# Fitting a minibinder to the small subunit of taurine dehydrogenase

How can a small protein grip a surface that offers so few large hydrophobic side chains? This site, on the small subunit of a bacterial taurine dehydrogenase, combines an alanine-rich helix with glycine-containing loops and scattered charges. A binder has to lie close to the backbone without stranding polar groups away from water.

The target sequence is: MTKTLTAQDLSDTFDAFNRHDVDGVMTHFADDCVFYTVGGDEAYGAKVEGAEAIAKAFSAVWAGMKDAHWDHHSHFVHGDRAVSEWTFSGTGADGMRIEAQGADLFTLRDGKIIVKQALRKSRPPFKA

The 69-residue starting binder is: GKSLERANRLIGKGMAGFALENIDAAEQAGVPAPLTPDELASFKAELAKVEDLDEWLPVNERMRAVASR

Backbone model:
């Protein structure tokens, strides 16, 4: 039987992001997945390769920002592509608030995520 | 292994770079942080020297403690 990643699977993934639950988040990631970060020096941000490194990257976000939260509101799956839309929020290390809309563009294979490309509006931080 | 060590360096530098970008964006927008200019300059210098996650995490924690006083 062919496994298919669903919009509910993506919703559950972002619920896991909000619990800071790395095992829950990584449930649907392929071992050879690639994550393109929001920031970084390249047109695509920075490239994190492999499920283990990606799990470290997600854990680092939570370790660095205990109130990191994704208010996710839509998930679309079509063939081997998917999109999740959300508003990210958190308090930066300098005490400033971060709140910006963004999306993840996914590429899927056999019900697993093989690419997660994060995009986020470039709204400046503001006073808490 | 060596691949995990490289990931640790990439991620640590990335997290520090993200923090620097956010500090710079707030300064350019004219929104004052709850840190003094000297504190901000000192933490920006520390963040610029971060080479991996092990170096980044303590800087992040100290900066948060100062910002939340």
């Amino acid at each position: 039987m062919t496994k298919t990643l669903t919009a509910q699977d993506l919703s559950d993934t972002f619920d896991a992001f909000n619990r800071h639950d790395v095992d829950g988040v990584m449930t649907h990631f392929a071992d050879d997945c690639v994550f393109y970060t929001v920031g970084g020096d390249e047109a695509y941000g920075a490239k994190v390769e492999g499920a283990e490194a990606i799990a470290k990257a997600f854990s680092a976000v939570w370790a660095g920002m205990k109130d990191a939260h994704w208010d996710h509101h839509s998930h679309f799956v079509h063939g081997d592509r998917a999109v999740s839309e959300w508003t990210f929020s958190g308090t930066g290390a300098d005490g400033m608030r971060i709140e910006a809309q963004g999306a993840d563009l996914f590429t899927l294979r056999d019900g697993k995520i093989i690419v997660k490309q994060a995009l986020r509006k470039s709204r400046p931080p503001f006073k808490a | 292994g060596k691949s995990l060590e490289r990931a640790n360096r990439l991620i640590g530098k990335g997290m520090a770079g993200f923090a620097l970008e956010n500090i710079d964006a707030a300064e350019q927008a004219g929104v004052p942080a709850p840190l003094t200019p000297d504190e901000l300059a000192s933490f920006k210098a520390e963040l610029a020297k971060v080479e991996d996650l092990d170096e980044w995490l303590p800087v992040n924690e100290r900066m948060r403690a100062v910002a939340s006083r």

All structures here are computer models, and the effects on binding are predicted from them, not measured. Each mutant is built on and compared with the best design so far, called the incumbent.

## L4->H/I11->Y/R64->E

What does L4->H/I11->Y/R64->E do to affinity for the target?

Predicted affinity falls sharply. In the starting binder, L4 touches target E52, I11 rests on target K56 and A57, and R64 hydrogen-bonds to the target backbone at G64, T91 and G92. The mutant cannot be placed reliably. Glutamate cannot replace arginine as a hydrogen-bond donor, but any of the changes could be responsible.

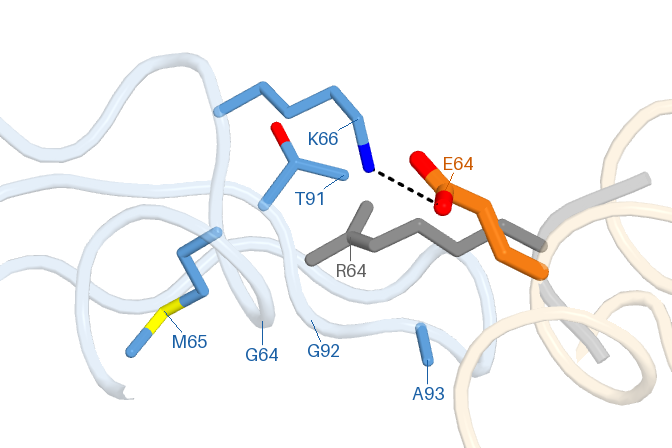
Binder R64->E, old side chain in gray and new in orange, with target G64, K66, T91 and G92 in blue. Each close-up shows one of several predicted models, with close polar atoms joined by dashes; the text follows the consensus of the predictions, so the two can differ.

## L10->E/W56->Q/M63->G

How would binding shift with L10->E/W56->Q/M63->G?

It is predicted to weaken greatly. The changes remove hydrophobic side chains that cover target V48 (from L10), A60 and G64 (from W56), and A93 and D94 (from M63). Lost packing is a plausible cause, though the model yields no trustworthy arrangement to inspect.

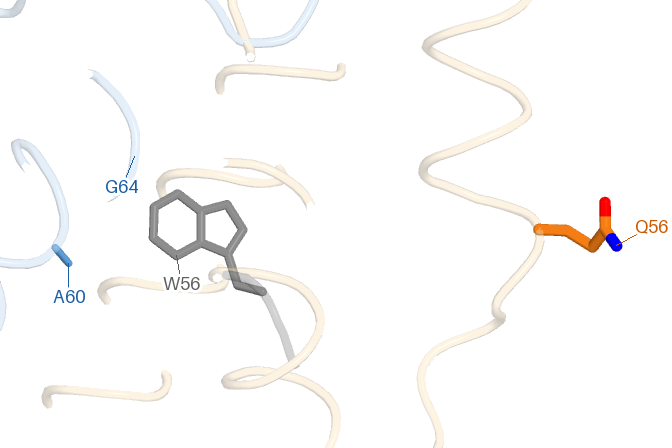
Binder W56->Q, laid onto the earlier design's pose, beside target A60 and G64.

## L4->Y/I11->Q/F18->Y

Does L4->Y/I11->Q/F18->Y weaken or strengthen binding?

It weakens predicted binding. Binder position 4 moves from target E52 to K56, while Q11 keeps target A57 but loses K56. Binder Y18 touches target I98 and hydrogen-bonds to R120, where F18 only packed. That bond apparently fails to offset the rest, including lost contacts with target P125 and G95.

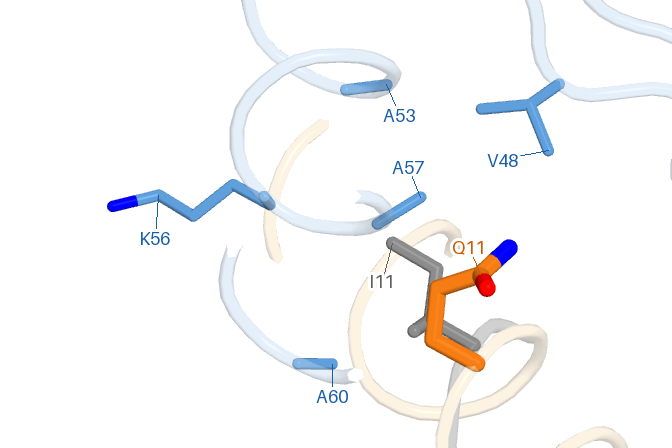
Binder I11->Q among target V48, A53, K56, A57 and A60.

## L10->Y/A26->V/N60->L

After L10->Y/A26->V/N60->L, how well does this binder bind?

Less well, by prediction. Binder Y10 leaves target V48 for K47 and a bond to its backbone, and V26 adds target M96. Binder L60 touches target G64 and A93 but cannot make asparagine's hydrogen bond to the G64 backbone. Covering backbone without bonding to it may be part of the cost.

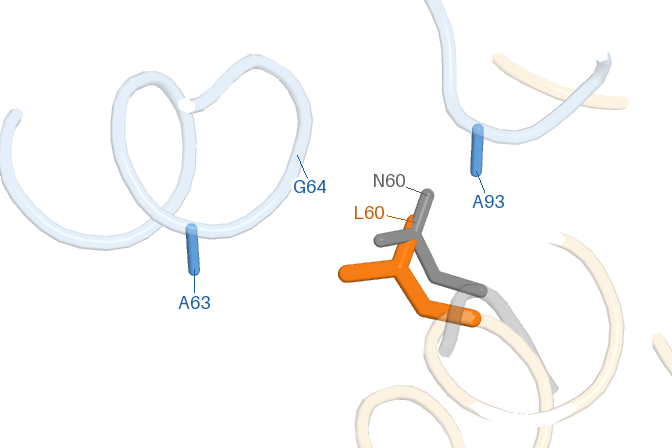
Binder N60->L beside target A63, G64 and A93.

## L4->M/G14->Y

What effect does L4->M/G14->Y have on affinity?

Predicted affinity increases, and this mutant becomes the incumbent. The flexible binder M4 keeps target E52 and also reaches A53 and K56. Binder Y14 lies on target T37 and G39, where glycine made no lasting contact. Both changes enlarge the interface, so neither can take sole credit.

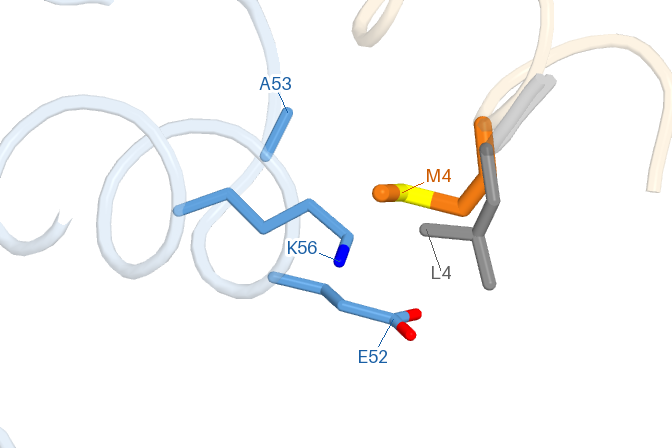
Binder L4->M against target E52, A53 and K56.

## F18->Q

How would binding shift if the binder took on F18->Q?

It is predicted to strengthen greatly, and the change is carried forward. Binder F18 sits against target M65 and I98, whereas Q18 touches target G39. Nearby, binder Y14 gains target G40 and a hydrogen bond to the G39 backbone. Replacing the rigid ring with a slimmer, polar side chain may let the first helix settle against this loop.

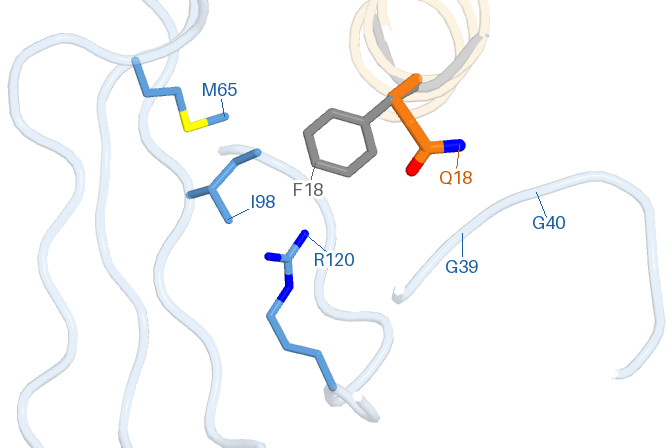
Binder F18->Q with target G39, G40, M65, I98 and R120.

## L35->I

Does L35->I weaken or strengthen binding?

It weakens predicted binding severely. Either side chain in this binder loop touches target D94, but in the mutant, binder V31 loses target F126 and binder M63 loses target D94. Isoleucine branches closer to the backbone, which may distort the loop and displace other contacts.

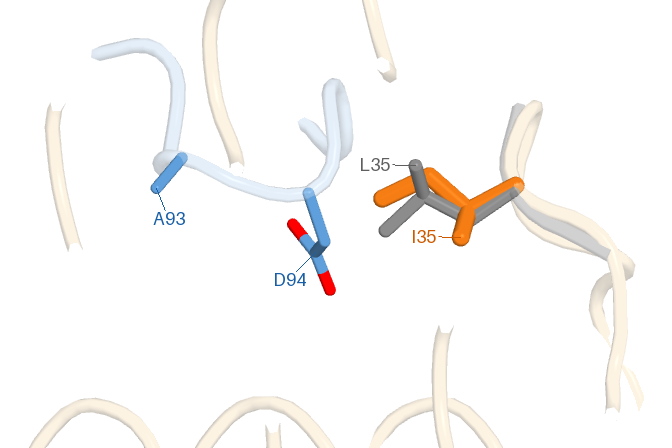
Binder L35->I beside target A93 and D94.

## M15->W

After M15->W, how well does this binder bind?

Far less well, the model predicts. Binder M15 rests on target A60, while W15 meets V61 instead. Some contacts appear elsewhere, but binder Q18 loses target G39, V31 loses target F126, and W56 loses target A63. The bulky indole may force the binder to sit differently.

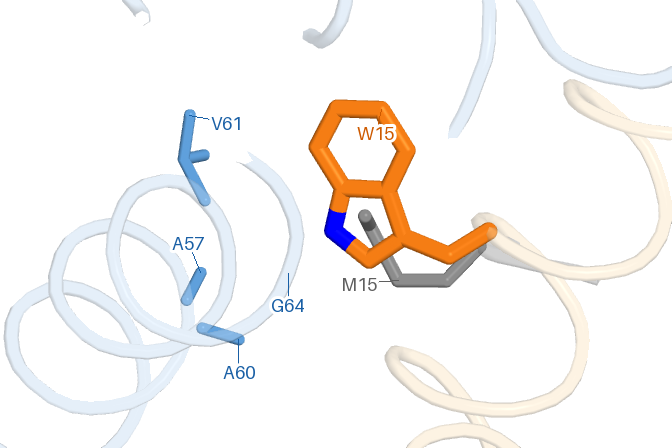
Binder M15->W facing target A57, A60, V61 and G64.

## Y14->L

How does Y14->L affect affinity?

Computed affinity drops steeply. Binder L14 still touches target T37 and G39 and adds A46, but loses G40 and the hydrogen bond to the G39 backbone. Binder N60 also loses its bond to target A63. This isolated change suggests that the glycine loop rewards tyrosine's flat ring and hydrogen bonding beyond simple hydrophobic cover.

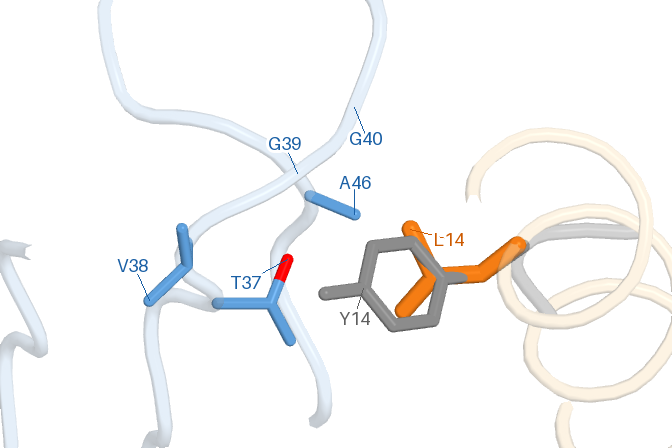
Binder Y14->L beside target T37, G39, G40 and A46.

## M15->F/P34->K/L35->K

How would binding shift with M15->F/P34->K/L35->K?

It is expected to weaken greatly, and no dependable bound structure emerges. In the incumbent, M15 covers target A60, P34 meets target D94 and G95, and L35 also meets D94. Lysines might seem to suit that aspartate, but lost loop rigidity and packing, or the ring at position 15, could outweigh any attraction.

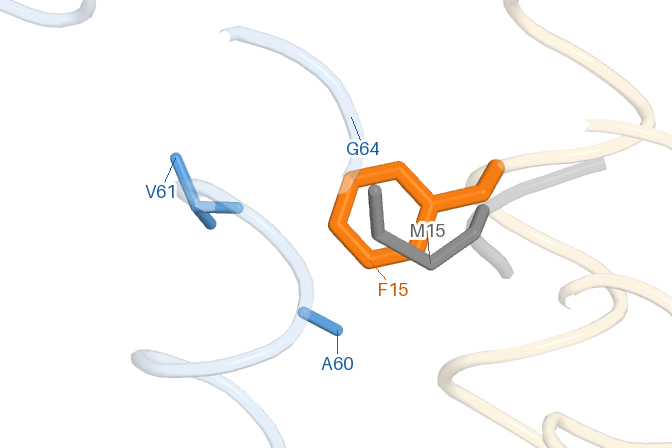
Binder M15->F with target A60, V61 and G64.

## A25->S/V31->R/L57->F

Does A25->S/V31->R/L57->F weaken or strengthen binding?

It weakens modelled binding by a wide margin. Binder S25 and F57 firm up glancing contacts with target P124 and A63, respectively. Binder R31 bonds to the target backbone at P124 and P125, but gives up valine's packing on target M96 and K127 and approaches target R123. Repulsion and lost packing may both contribute.

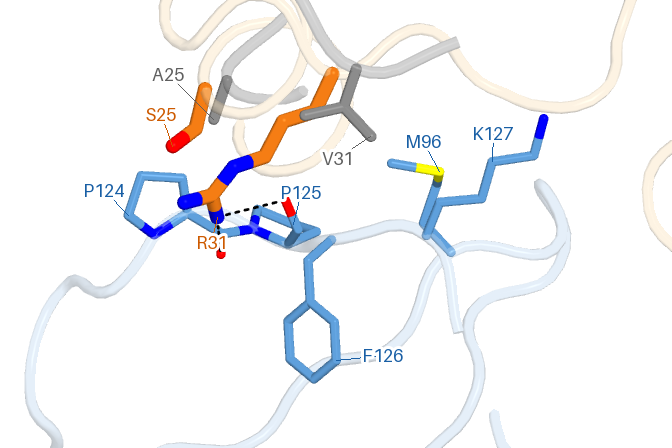
Binder V31->R/A25->S near target M96 and P124 through K127.

## L20->I/N22->R/A29->Y

After L20->I/N22->R/A29->Y, how well does this binder bind?

Better, by prediction, and all three changes enter the incumbent. Binder position 22 moves from target P125 to M65, while binder A25 takes up P125. Binder Y29 lies against target P124, which alanine only grazed, and position 20 has no consistent contact either way. Aromatic rings often pair well with proline, though the credit cannot be divided here. Binder Q18 loses target G39, so that contact seems dispensable.

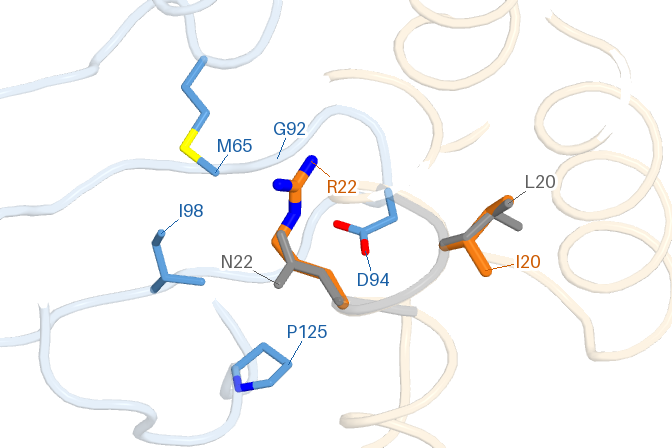
Binder N22->R/L20->I with target M65, D94, I98 and P125.

## R22->E

What does R22->E do to affinity?

Predicted affinity decreases. Binder E22 trades arginine's contact with target M65 for I98 and P125, and brings a negative charge close to target D94. Repulsion between the carboxylates is a likely explanation.

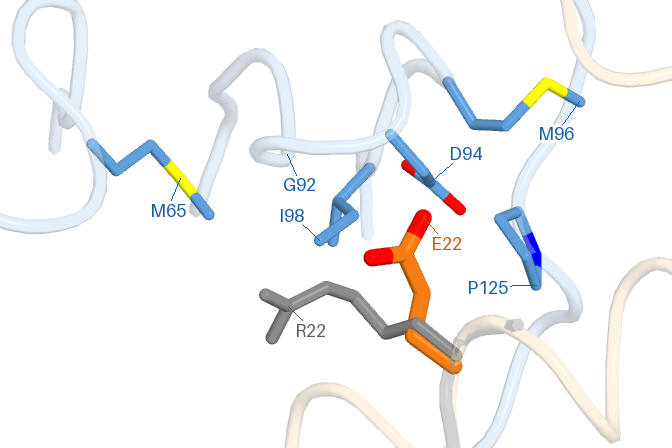
Binder R22->E among target M65, D94, I98 and P125.

## L53->Y

How would binding shift if the binder took on L53->Y?

No real shift is predicted, so the incumbent keeps leucine. Binder Y53 rests on target K56 and A60, which L53 only brushes, and binder N8 gains a hydrogen bond to target K56. The contacts do not explain why these additions bring no benefit.

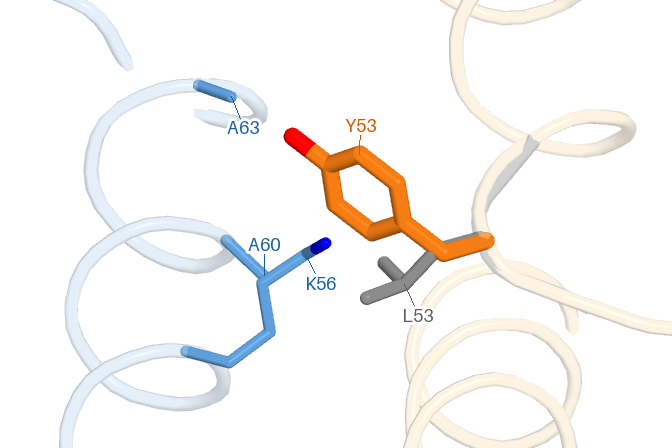
Binder L53->Y beside target K56, A60 and A63.

## W56->F

Does W56->F weaken or strengthen binding?

It weakens predicted binding. Binder W56 spans target A60, A63 and G64, while F56 holds none of them steadily. The smaller ring probably cannot reach across this low-lying patch. A new salt bridge from binder E61 to target K66 does not make up the difference.

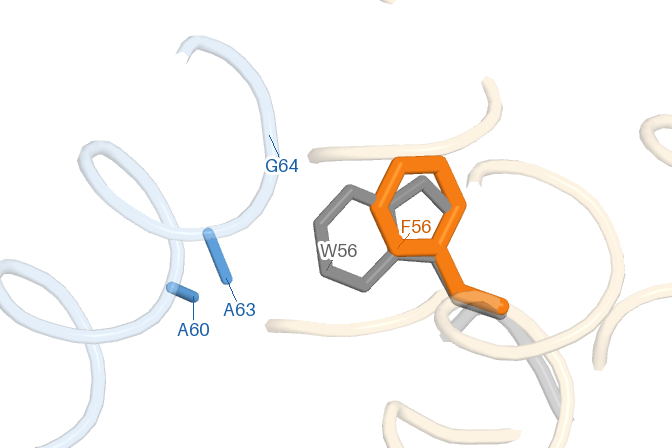
Binder W56->F facing target A60, A63 and G64.

## Y14->L/Y29->A

After Y14->L/Y29->A, how well does this binder bind?

Much less well, the model predicts. Binder L14 keeps target T37 and adds A46, but loses G39, G40 and the backbone hydrogen bond. Binder A29 scarcely reaches target P124. Since Y14->L is very costly alone, the share due to position 29 is uncertain.

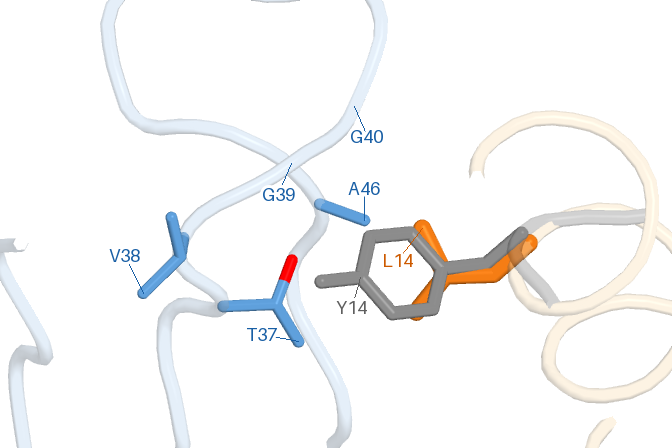
Binder Y14->L with target T37 through G40 and A46.

## N8->D/Y14->L/P32->D

What effect does N8->D/Y14->L/P32->D have on affinity?

Computed affinity decreases. Binder D8 turns a packing contact with target K56 into a salt bridge, and position 32 still only skims target M96 and K127. Binder L14 again forfeits target G40 and the bond to G39. The salt bridge may soften that loss, but it is not tested alone.

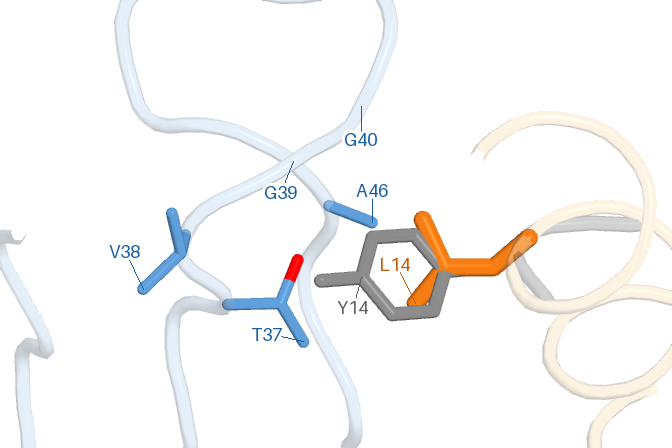
Binder Y14->L near target T37, G39, G40 and A46.

## R22->S

How would binding shift with R22->S?

It is predicted to hold about steady, and arginine stays. Binder S22 exchanges contact with target M65 for a hydrogen bond to target D94. In the binder loop, P32 gains target G95 and M96 as V31 loses its partners. These exchanges may balance out, and a positive charge at position 22 appears unnecessary.

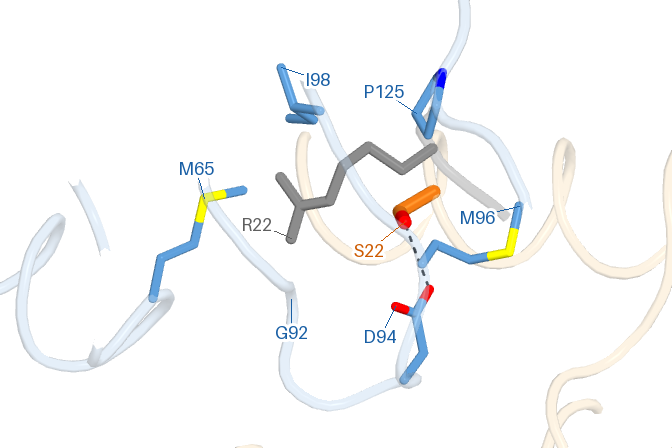
Binder R22->S among target M65, D94, M96 and P125.

## L4->M/G14->Y/F18->Q/L20->I/N22->R/A29->Y

Which design ranks highest overall?

The incumbent carrying these six changes does. Its interface is modelled with confidence, and its predicted binding is far better than that of the starting binder.

Its sequence is: GKSMERANRLIGKYMAGQAIERIDAAEQYGVPAPLTPDELASFKAELAKVEDLDEWLPVNERMRAVASR

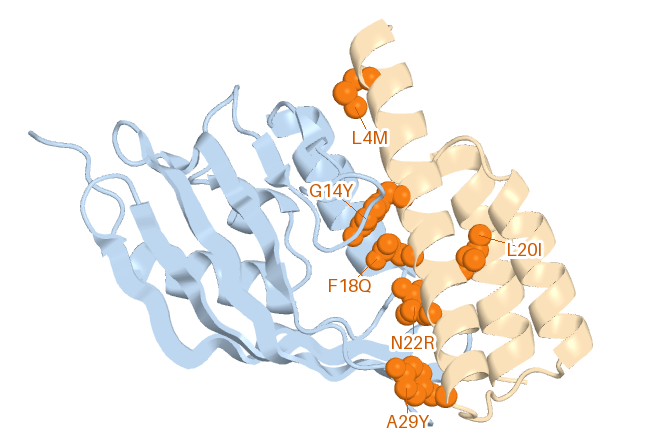
The whole final complex, with the target pale blue, the binder pale orange and side chains that differ from the start as orange spheres.

What does this target want from a binder?

The predictions favor side chains that cover its small residues and bond to its backbone. The clearest cases are binder Y14 on target G39 and G40, and binder W56 across target A60, A63 and G64. They also favor glutamine over phenylalanine at binder position 18, flexible methionine at 15 against target A60, and leucine at 35 beside target D94. Position 22 accepts arginine or serine.

Support for other positions is less direct, since they change only in groups. In the best model, binder M4, L10, I11, V31, P34 and M63 supply nonpolar packing, Y29 covers target P124, and binder N60 and R64 hydrogen-bond to the backbone of target A63.

The predictions disfavor leucine at binder position 14, tryptophan at 15, glutamate at 22, isoleucine at 35 and a smaller ring at 56. They also give little reason to add contacts for their own sake, as tyrosine at 53 touches more of the target with no expected gain in binding.